The target is dihydroneopterin aldolase from Candidatus Pelagibacteraceae: MSEKKVIKIKNNIKTSEEVIIIKNLKLNAKFGYYPHEKITKQELVFNLKIFTNENLYQDNSLNEIIDYDQIIKIIKKILNEDINFLETLSEKIITKIFDDQRVNKVKIRIEKTQAVKECESVGYEITKKRI

The starting design is an 84-residue minibinder: NPIVFSPEAQAYIRQFEGIFNEEEMAELRQMLEFFGGGKITREEAEHVFRRMGINAGRSPEEQKEYAAILAKLLDAVERQARAQ

Predicted starting complex, target first:
Amino acid sequence: MSEKKVIKIKNNIKTSEEVIIIKNLKLNAKFGYYPHEKITKQELVFNLKIFTNENLYQDNSLNEIIDYDQIIKIIKKILNEDINFLETLSEKIITKIFDDQRVNKVKIRIEKTQAVKECESVGYEITKKRI
Amino acid sequence: NPIVFSPEAQAYIRQFEGIFNEEEMAELRQMLEFFGGGKITREEAEHVFRRMGINAGRSPEEQKEYAAILAKLLDAVERQARAQ
């Protein structure tokens, strides 16, 4: 009887990138340059995409994936610091995320939703890549 | 230097003591200190107060009532500052 081999095409398909998404994380914090911003909390909205180049997942290595819960804890911890500018806040968060060598690119957007009554929000967005 | 509020301003502050929790009272006192010391404008003080109302979940009716008390309190603080 003839034997028929089915060639699996699994090695022809590779992960080109993986992205961890944090969408519309809303946190209340005392934040900003102006003295009135230091008196009471305001809403800040965070949006992040965290990129890795390589497939970091194998069946036996679940605990090697990037943990978005830890990233959110990092953000909350940094918000306890006395920081004036969204640029500085973004830089501190991104720098900490890049401590994980698997991370090759991070996009972060941080918005104040209550700073300007005529706008839904005002904010800052930056993308950084590992070189 | 901390600002010692006049008896007039203190009377309005006491009206909030029955309404605001400890965190709100601390925010109110800090706002009044900054306002009386010239670090923030009246508009900025009113912005802080609106934000406090949002954080506390106050109804529009409550916020309007308390804003009227705040207006008189800010007037008292301004009168005190001019007397200096």

The site comprises target Pro35, His36 and Ile39 on a helix, with Thr40, Lys41 and Gln114 in loops. The binder meets them mainly through its second and third helices. All structures and outcomes here are computed, and none comes from an experiment. Each variant mutates the running best, which at first is the starting design.

## Variant 1: position 31

What happens when p.Met31Lys puts a charge on the binder's second helix?

Prediction: The mutation is predicted to diminish binding greatly. Binder Met31 rests against target Ile39, whereas the lysine variant has no reliable pose. A charged tip probably suits this hydrophobic contact poorly.

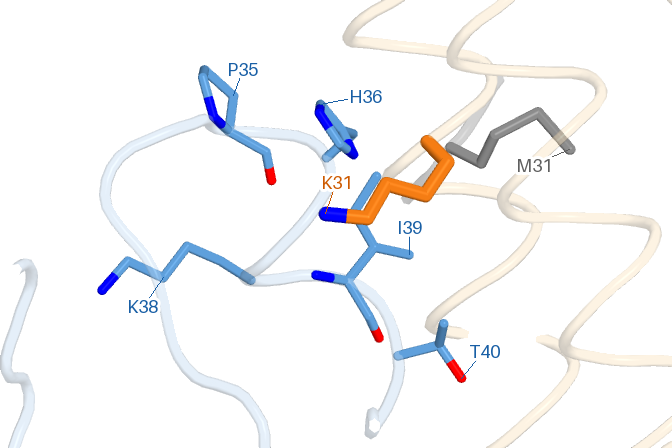
The p.Met31Lys variant is overlaid on the earlier pose, with the old side chain gray, the new one orange, and target residues including Ile39 blue. Here and below, any dashes link polar atoms that lie close in one sampled model; the text counts only contacts that most of the models share.

## Variant 2: position 34

How does p.Phe34Tyr, which adds a hydroxyl on the same helix, fare?

Prediction: It is predicted to boost binding and becomes the running best. Either ring lies against target Pro35 and Ile39, so these contacts alone do not explain the gain. Tyrosine may preserve the packing while offering water a more polar edge.

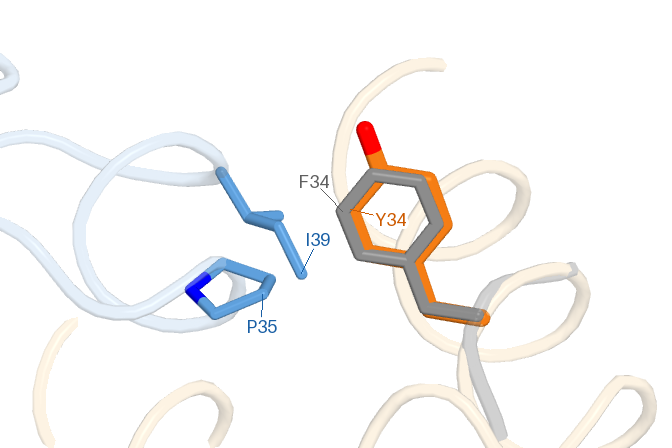
The p.Phe34Tyr mutation appears beside target Pro35 and Ile39.

## Variant 3: position 55

With Tyr34 carried forward, what does p.Asn55Tyr do on the binder's third helix?

Prediction: It is predicted to destabilize the complex severely. Binder Asn55 hydrogen-bonds to target Thr40 and the backbone of Lys41. With tyrosine, the binder's placement is uncertain, perhaps because a bulky ring cannot reproduce the amide's geometry.

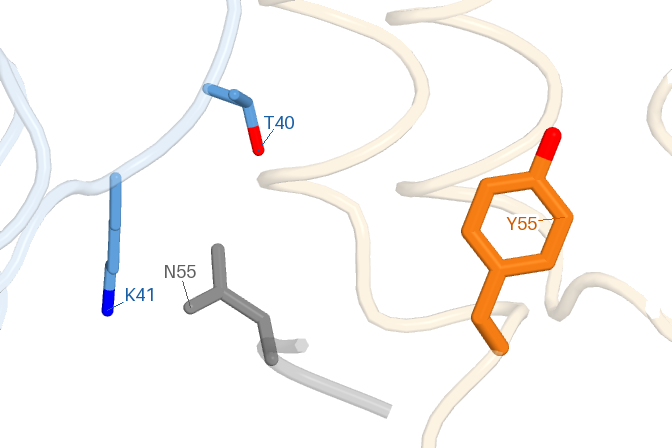
Overlaid on the earlier pose, p.Asn55Tyr is shown with target Thr40 and Lys41.

## Variant 4: position 27

What follows when p.Glu27Tyr trades an acid for a ring on the second helix?

Prediction: This trade is predicted to diminish binding sharply. Binder Glu27 touches target Ile39 and Thr40 and hydrogen-bonds to the latter. No dependable pose emerges for tyrosine, whose hydroxyl may be poorly placed to replace the carboxylate.

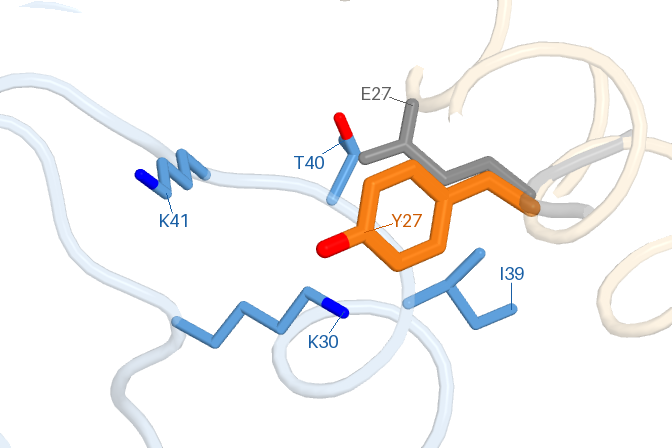
The p.Glu27Tyr variant is superimposed on the earlier pose near target Lys30, Ile39, Thr40 and Lys41.

## Variant 5: position 44

What does reversing a charge on the third helix with p.Glu44Lys do?

Prediction: The reversal is predicted to destabilize the complex greatly. Binder Glu44 sits against target His36, but the lysine variant cannot be placed with confidence. An acid is plausibly the better partner for histidine, which can donate hydrogen bonds and carry positive charge.

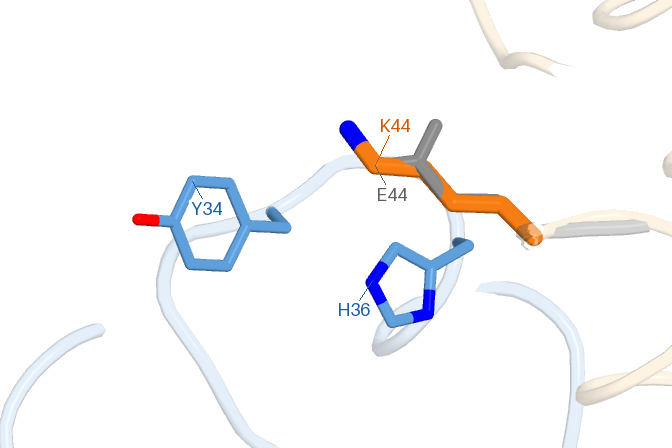
Target Tyr34 and His36 accompany p.Glu44Lys, overlaid on the earlier pose.

## Variant 6: position 44

How does a small polar residue, introduced by p.Glu44Ser, compare with the glutamate?

Prediction: Serine is predicted to diminish binding greatly. Its contacts are unresolved, but it lacks the charge and may be too short to reach target His36 as glutamate does.

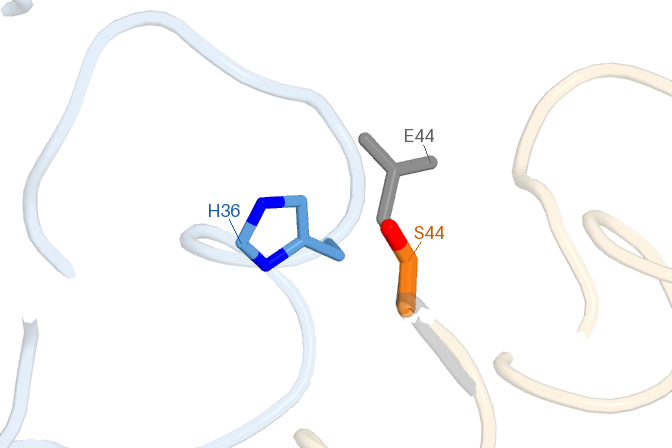
The p.Glu44Ser variant is laid over the earlier pose beside target His36.

## Variant 7: position 44

And what about p.Glu44Pro?

Prediction: Proline is predicted to destabilize the complex severely. No trustworthy pose remains to show a contact with target His36. Besides removing the acid, proline lacks a backbone amide hydrogen and may distort the third helix.

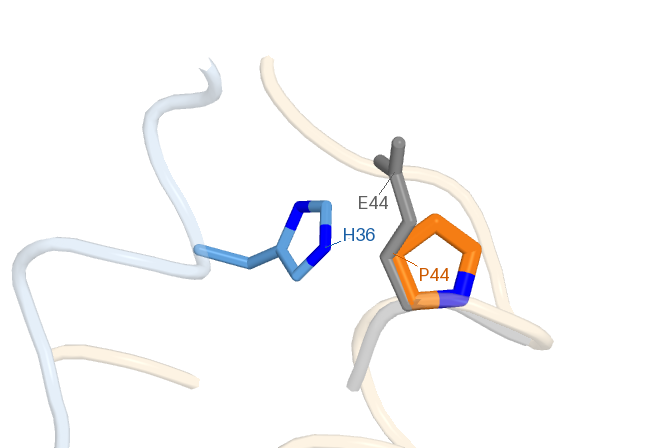
The p.Glu44Pro mutation is drawn with target His36.

## Variant 8: position 27

Back on the second helix, what comes of the hydrophobic substitution p.Glu27Ile?

Prediction: It is predicted to diminish binding by a wide margin. The pose is uncertain, and although isoleucine could in principle pack against target Ile39, its side chain cannot hydrogen-bond to Thr40. Together with the tyrosine result, this suggests that glutamate's polar tip matters.

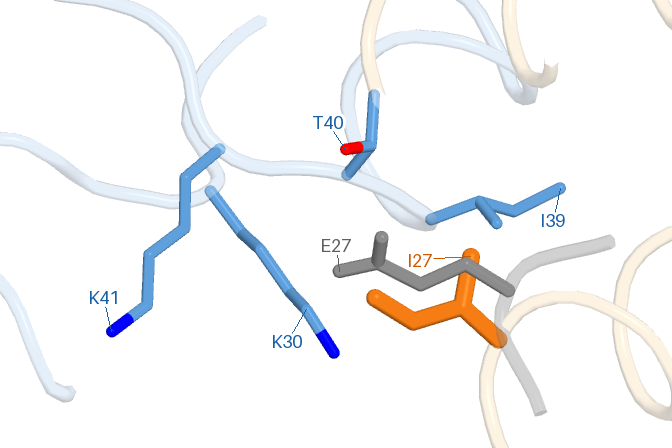
Target Lys30, Ile39, Thr40 and Lys41 are shown around p.Glu27Ile.

## Variant 9: position 44

What is the effect of a nonpolar side chain on the third helix, as in p.Glu44Leu?

Prediction: Leucine is predicted to destabilize the complex, though less than lysine, serine or proline. It favors helices and might retain some of glutamate's packing against target His36, but the pose is too uncertain to confirm this.

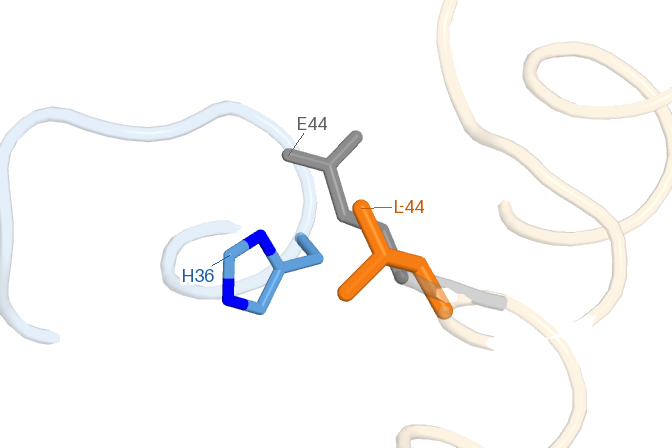
The p.Glu44Leu mutation appears next to target His36.

## Variant 10: position 34

What happens when p.Tyr34Val puts a compact, branched residue on the second helix?

Prediction: The mutation is predicted to diminish binding. Binder Tyr34 covers target Pro35 and Ile39, while valine only grazes Ile39. Binder Lys39 also loses the contact it makes with target Pro35 in the running best. The reach of an aromatic ring seems useful here.

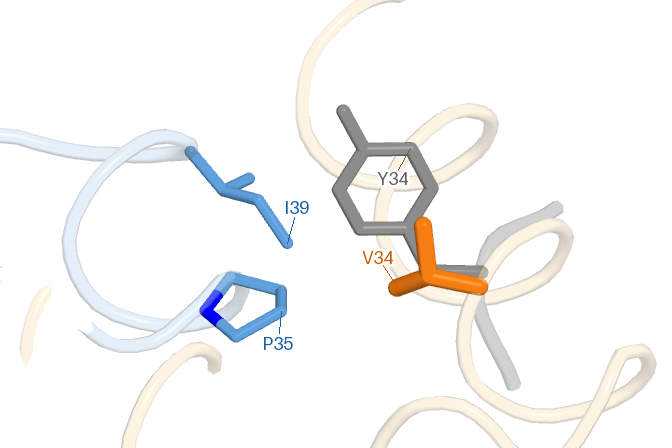
Target Pro35 and Ile39 are drawn beside p.Tyr34Val.

## Variant 11: position 30

How does an aromatic ring fare one helical turn earlier, with p.Gln30Phe?

Prediction: Here the ring is predicted to destabilize the complex greatly. Binder Gln30 leans on target Ile39, and the variant has no convincing pose. That contact does not explain the loss, since phenylalanine generally suits isoleucine, though a rigid ring may fit this spot poorly.

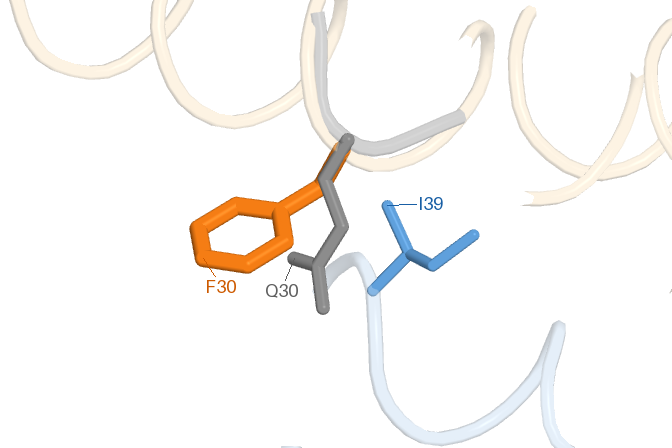
Superimposed on the earlier pose, p.Gln30Phe appears with target Ile39.

## Variant 12: position 55

What does p.Asn55Ser, a shorter polar residue on the third helix, bring?

Prediction: Serine is predicted to diminish binding, less severely than tyrosine. The binder's placement is again doubtful. Serine can form hydrogen bonds but may be unable to bridge target Thr40 and the Lys41 backbone as asparagine does.

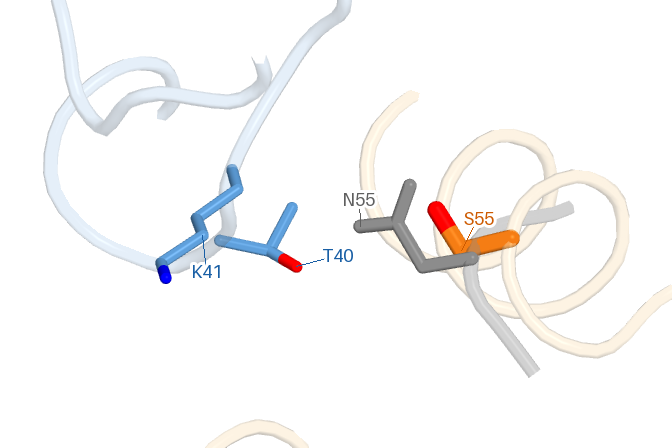
The p.Asn55Ser mutation is shown with target Thr40 and Lys41.

## Variant 13: position 52

How does the complex respond to p.Met52Tyr, also on the third helix?

Prediction: Tyrosine is predicted to destabilize it severely. In the running best, binder Met52 nestles against target Thr40. The variant yields no reliable arrangement, possibly because the ring crowds a space that flexible methionine can fit.

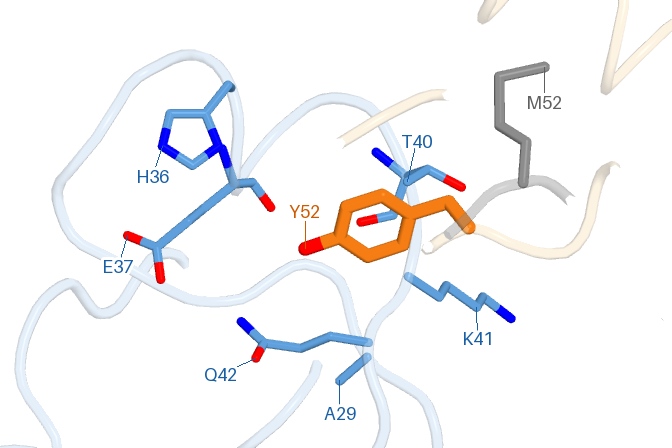
The p.Met52Tyr variant is overlaid on the earlier pose among target residues including His36, Thr40 and Gln42.

## Variant 14: position 48

What results from p.Val48Pro in the middle of that helix?

Prediction: It is predicted to diminish binding sharply. Binder Val48 touches target His36, Ile39 and Thr40 at the center of the site, whereas proline leaves the pose unresolved. A kink here could displace neighboring interface residues too.

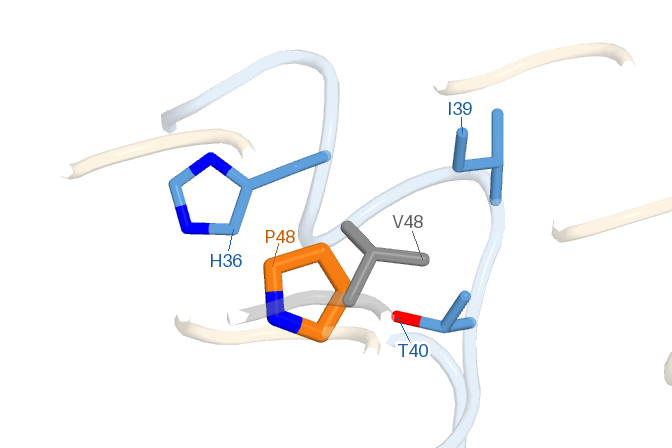
Target His36, Ile39 and Thr40 appear with p.Val48Pro.

## Variant 15: position 52

How does p.Met52Gln, a polar replacement of similar length, compare?

Prediction: Glutamine is predicted to destabilize the complex greatly. Methionine's packing against target Thr40 gives way to an uncertain pose. Length and flexibility appear insufficient, so hydrophobic character probably matters as well.

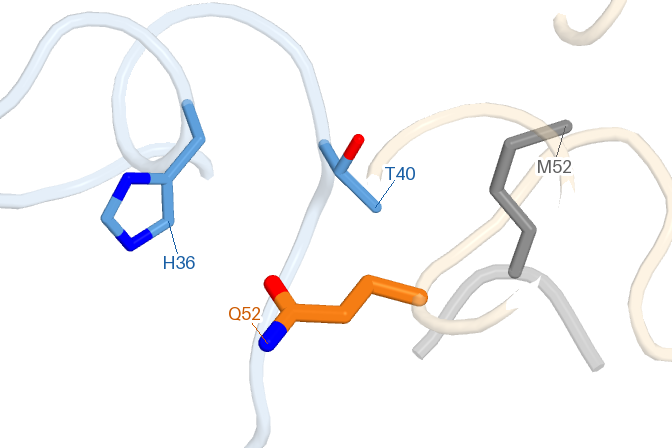
The p.Met52Gln mutation is drawn beside target His36 and Thr40.

## Variant 16: position 51

What happens when p.Arg51Leu removes a charge from the third helix?

Prediction: The mutation is predicted to boost binding greatly, and it joins Tyr34 in the running best. Leucine touches target Thr40, Gln42 and Gln114, just as arginine does in the preceding running best. With the partners unchanged, the gain may come from covering this surface without partly burying a charge or immobilizing a long side chain.

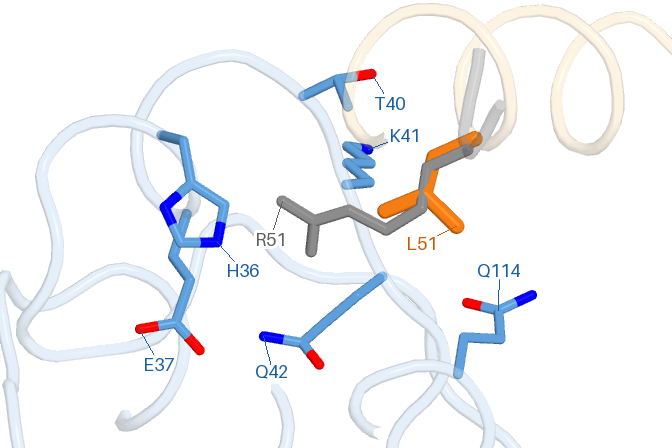
Target residues including Thr40, Gln42 and Gln114 are shown around p.Arg51Leu.

## Variant 17: position 39

With Tyr34 and Leu51 in place, what does p.Lys39Arg do in the loop between the binder's second and third helices?

Prediction: Binding is predicted to stay about the same, so the running best keeps lysine. Binder Lys39 rests on target Pro35, which arginine only brushes. Close packing by this residue seems to matter little.

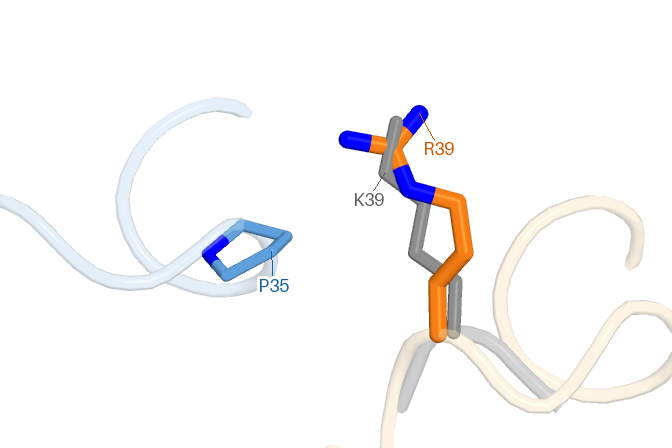
The p.Lys39Arg mutation appears with target Pro35.

## Variant 18: position 52

What comes of p.Met52Ile, which exchanges one hydrophobic residue for another on the third helix?

Prediction: The exchange is predicted to diminish binding greatly. Isoleucine scarcely reaches methionine's partner, target Thr40. Binder His47 and Leu51 gain contact with target His36, but binder Glu27 loses its hydrogen bond to target Thr40, and binder Lys39 and Ile40 lose their packing against target Pro35 and His36, respectively. The shorter, branched side chain apparently shifts how the whole interface sits.

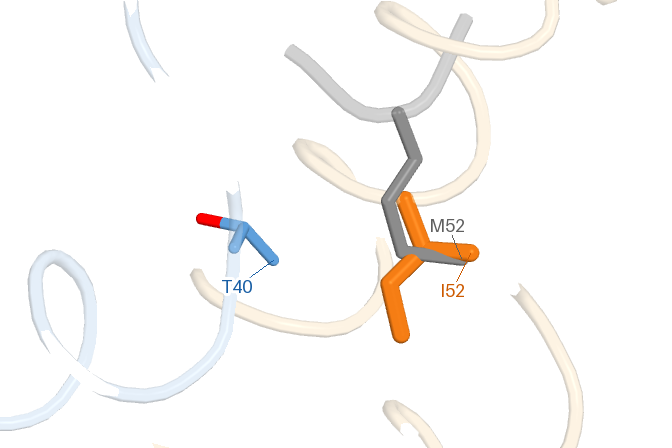
Target Thr40 is drawn beside p.Met52Ile.

## The resulting design

The overall best is p.Phe34Tyr + p.Arg51Leu, a combination predicted to stabilize the complex greatly relative to the start: NPIVFSPEAQAYIRQFEGIFNEEEMAELRQMLEYFGGGKITREEAEHVFRLMGINAGRSPEEQKEYAAILAKLLDAVERQARAQ

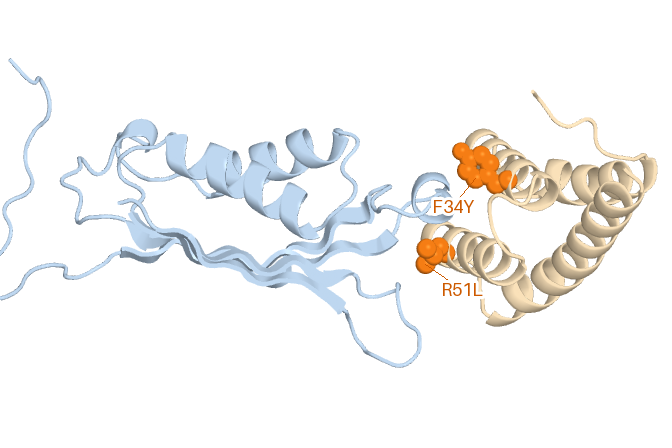
The whole final complex shows the target in pale blue and the binder in pale orange, with the side chains from p.Phe34Tyr + p.Arg51Leu as orange spheres.

The predictions favor a binder that covers target Pro35, Ile39 and Thr40 with well-fitted, largely nonpolar side chains. On the binder, that means methionine at 31 and 52, valine at 48, and an aromatic ring at 34, preferably tyrosine. Leucine is favored over arginine at 51, facing target Thr40, Gln42 and Gln114.

Around this patch, the predictions favor particular polar residues: binder Glu27 and Asn55 for hydrogen bonds to the target's Thr40–Lys41 loop, binder Glu44 against target His36, and binder Gln30 against target Ile39. In the binder's loop, position 39 accepts lysine or arginine, while Ile40 contacts target Pro35 and His36 but is untested.

The results argue against proline in the binder's third helix, lysine at 31 or 44, rings at 27, 30, 52 or 55, and shorter side chains at 34, 44, 52 or 55. They also discourage making position 52 polar or replacing the acids at 27 and 44 with hydrophobic residues.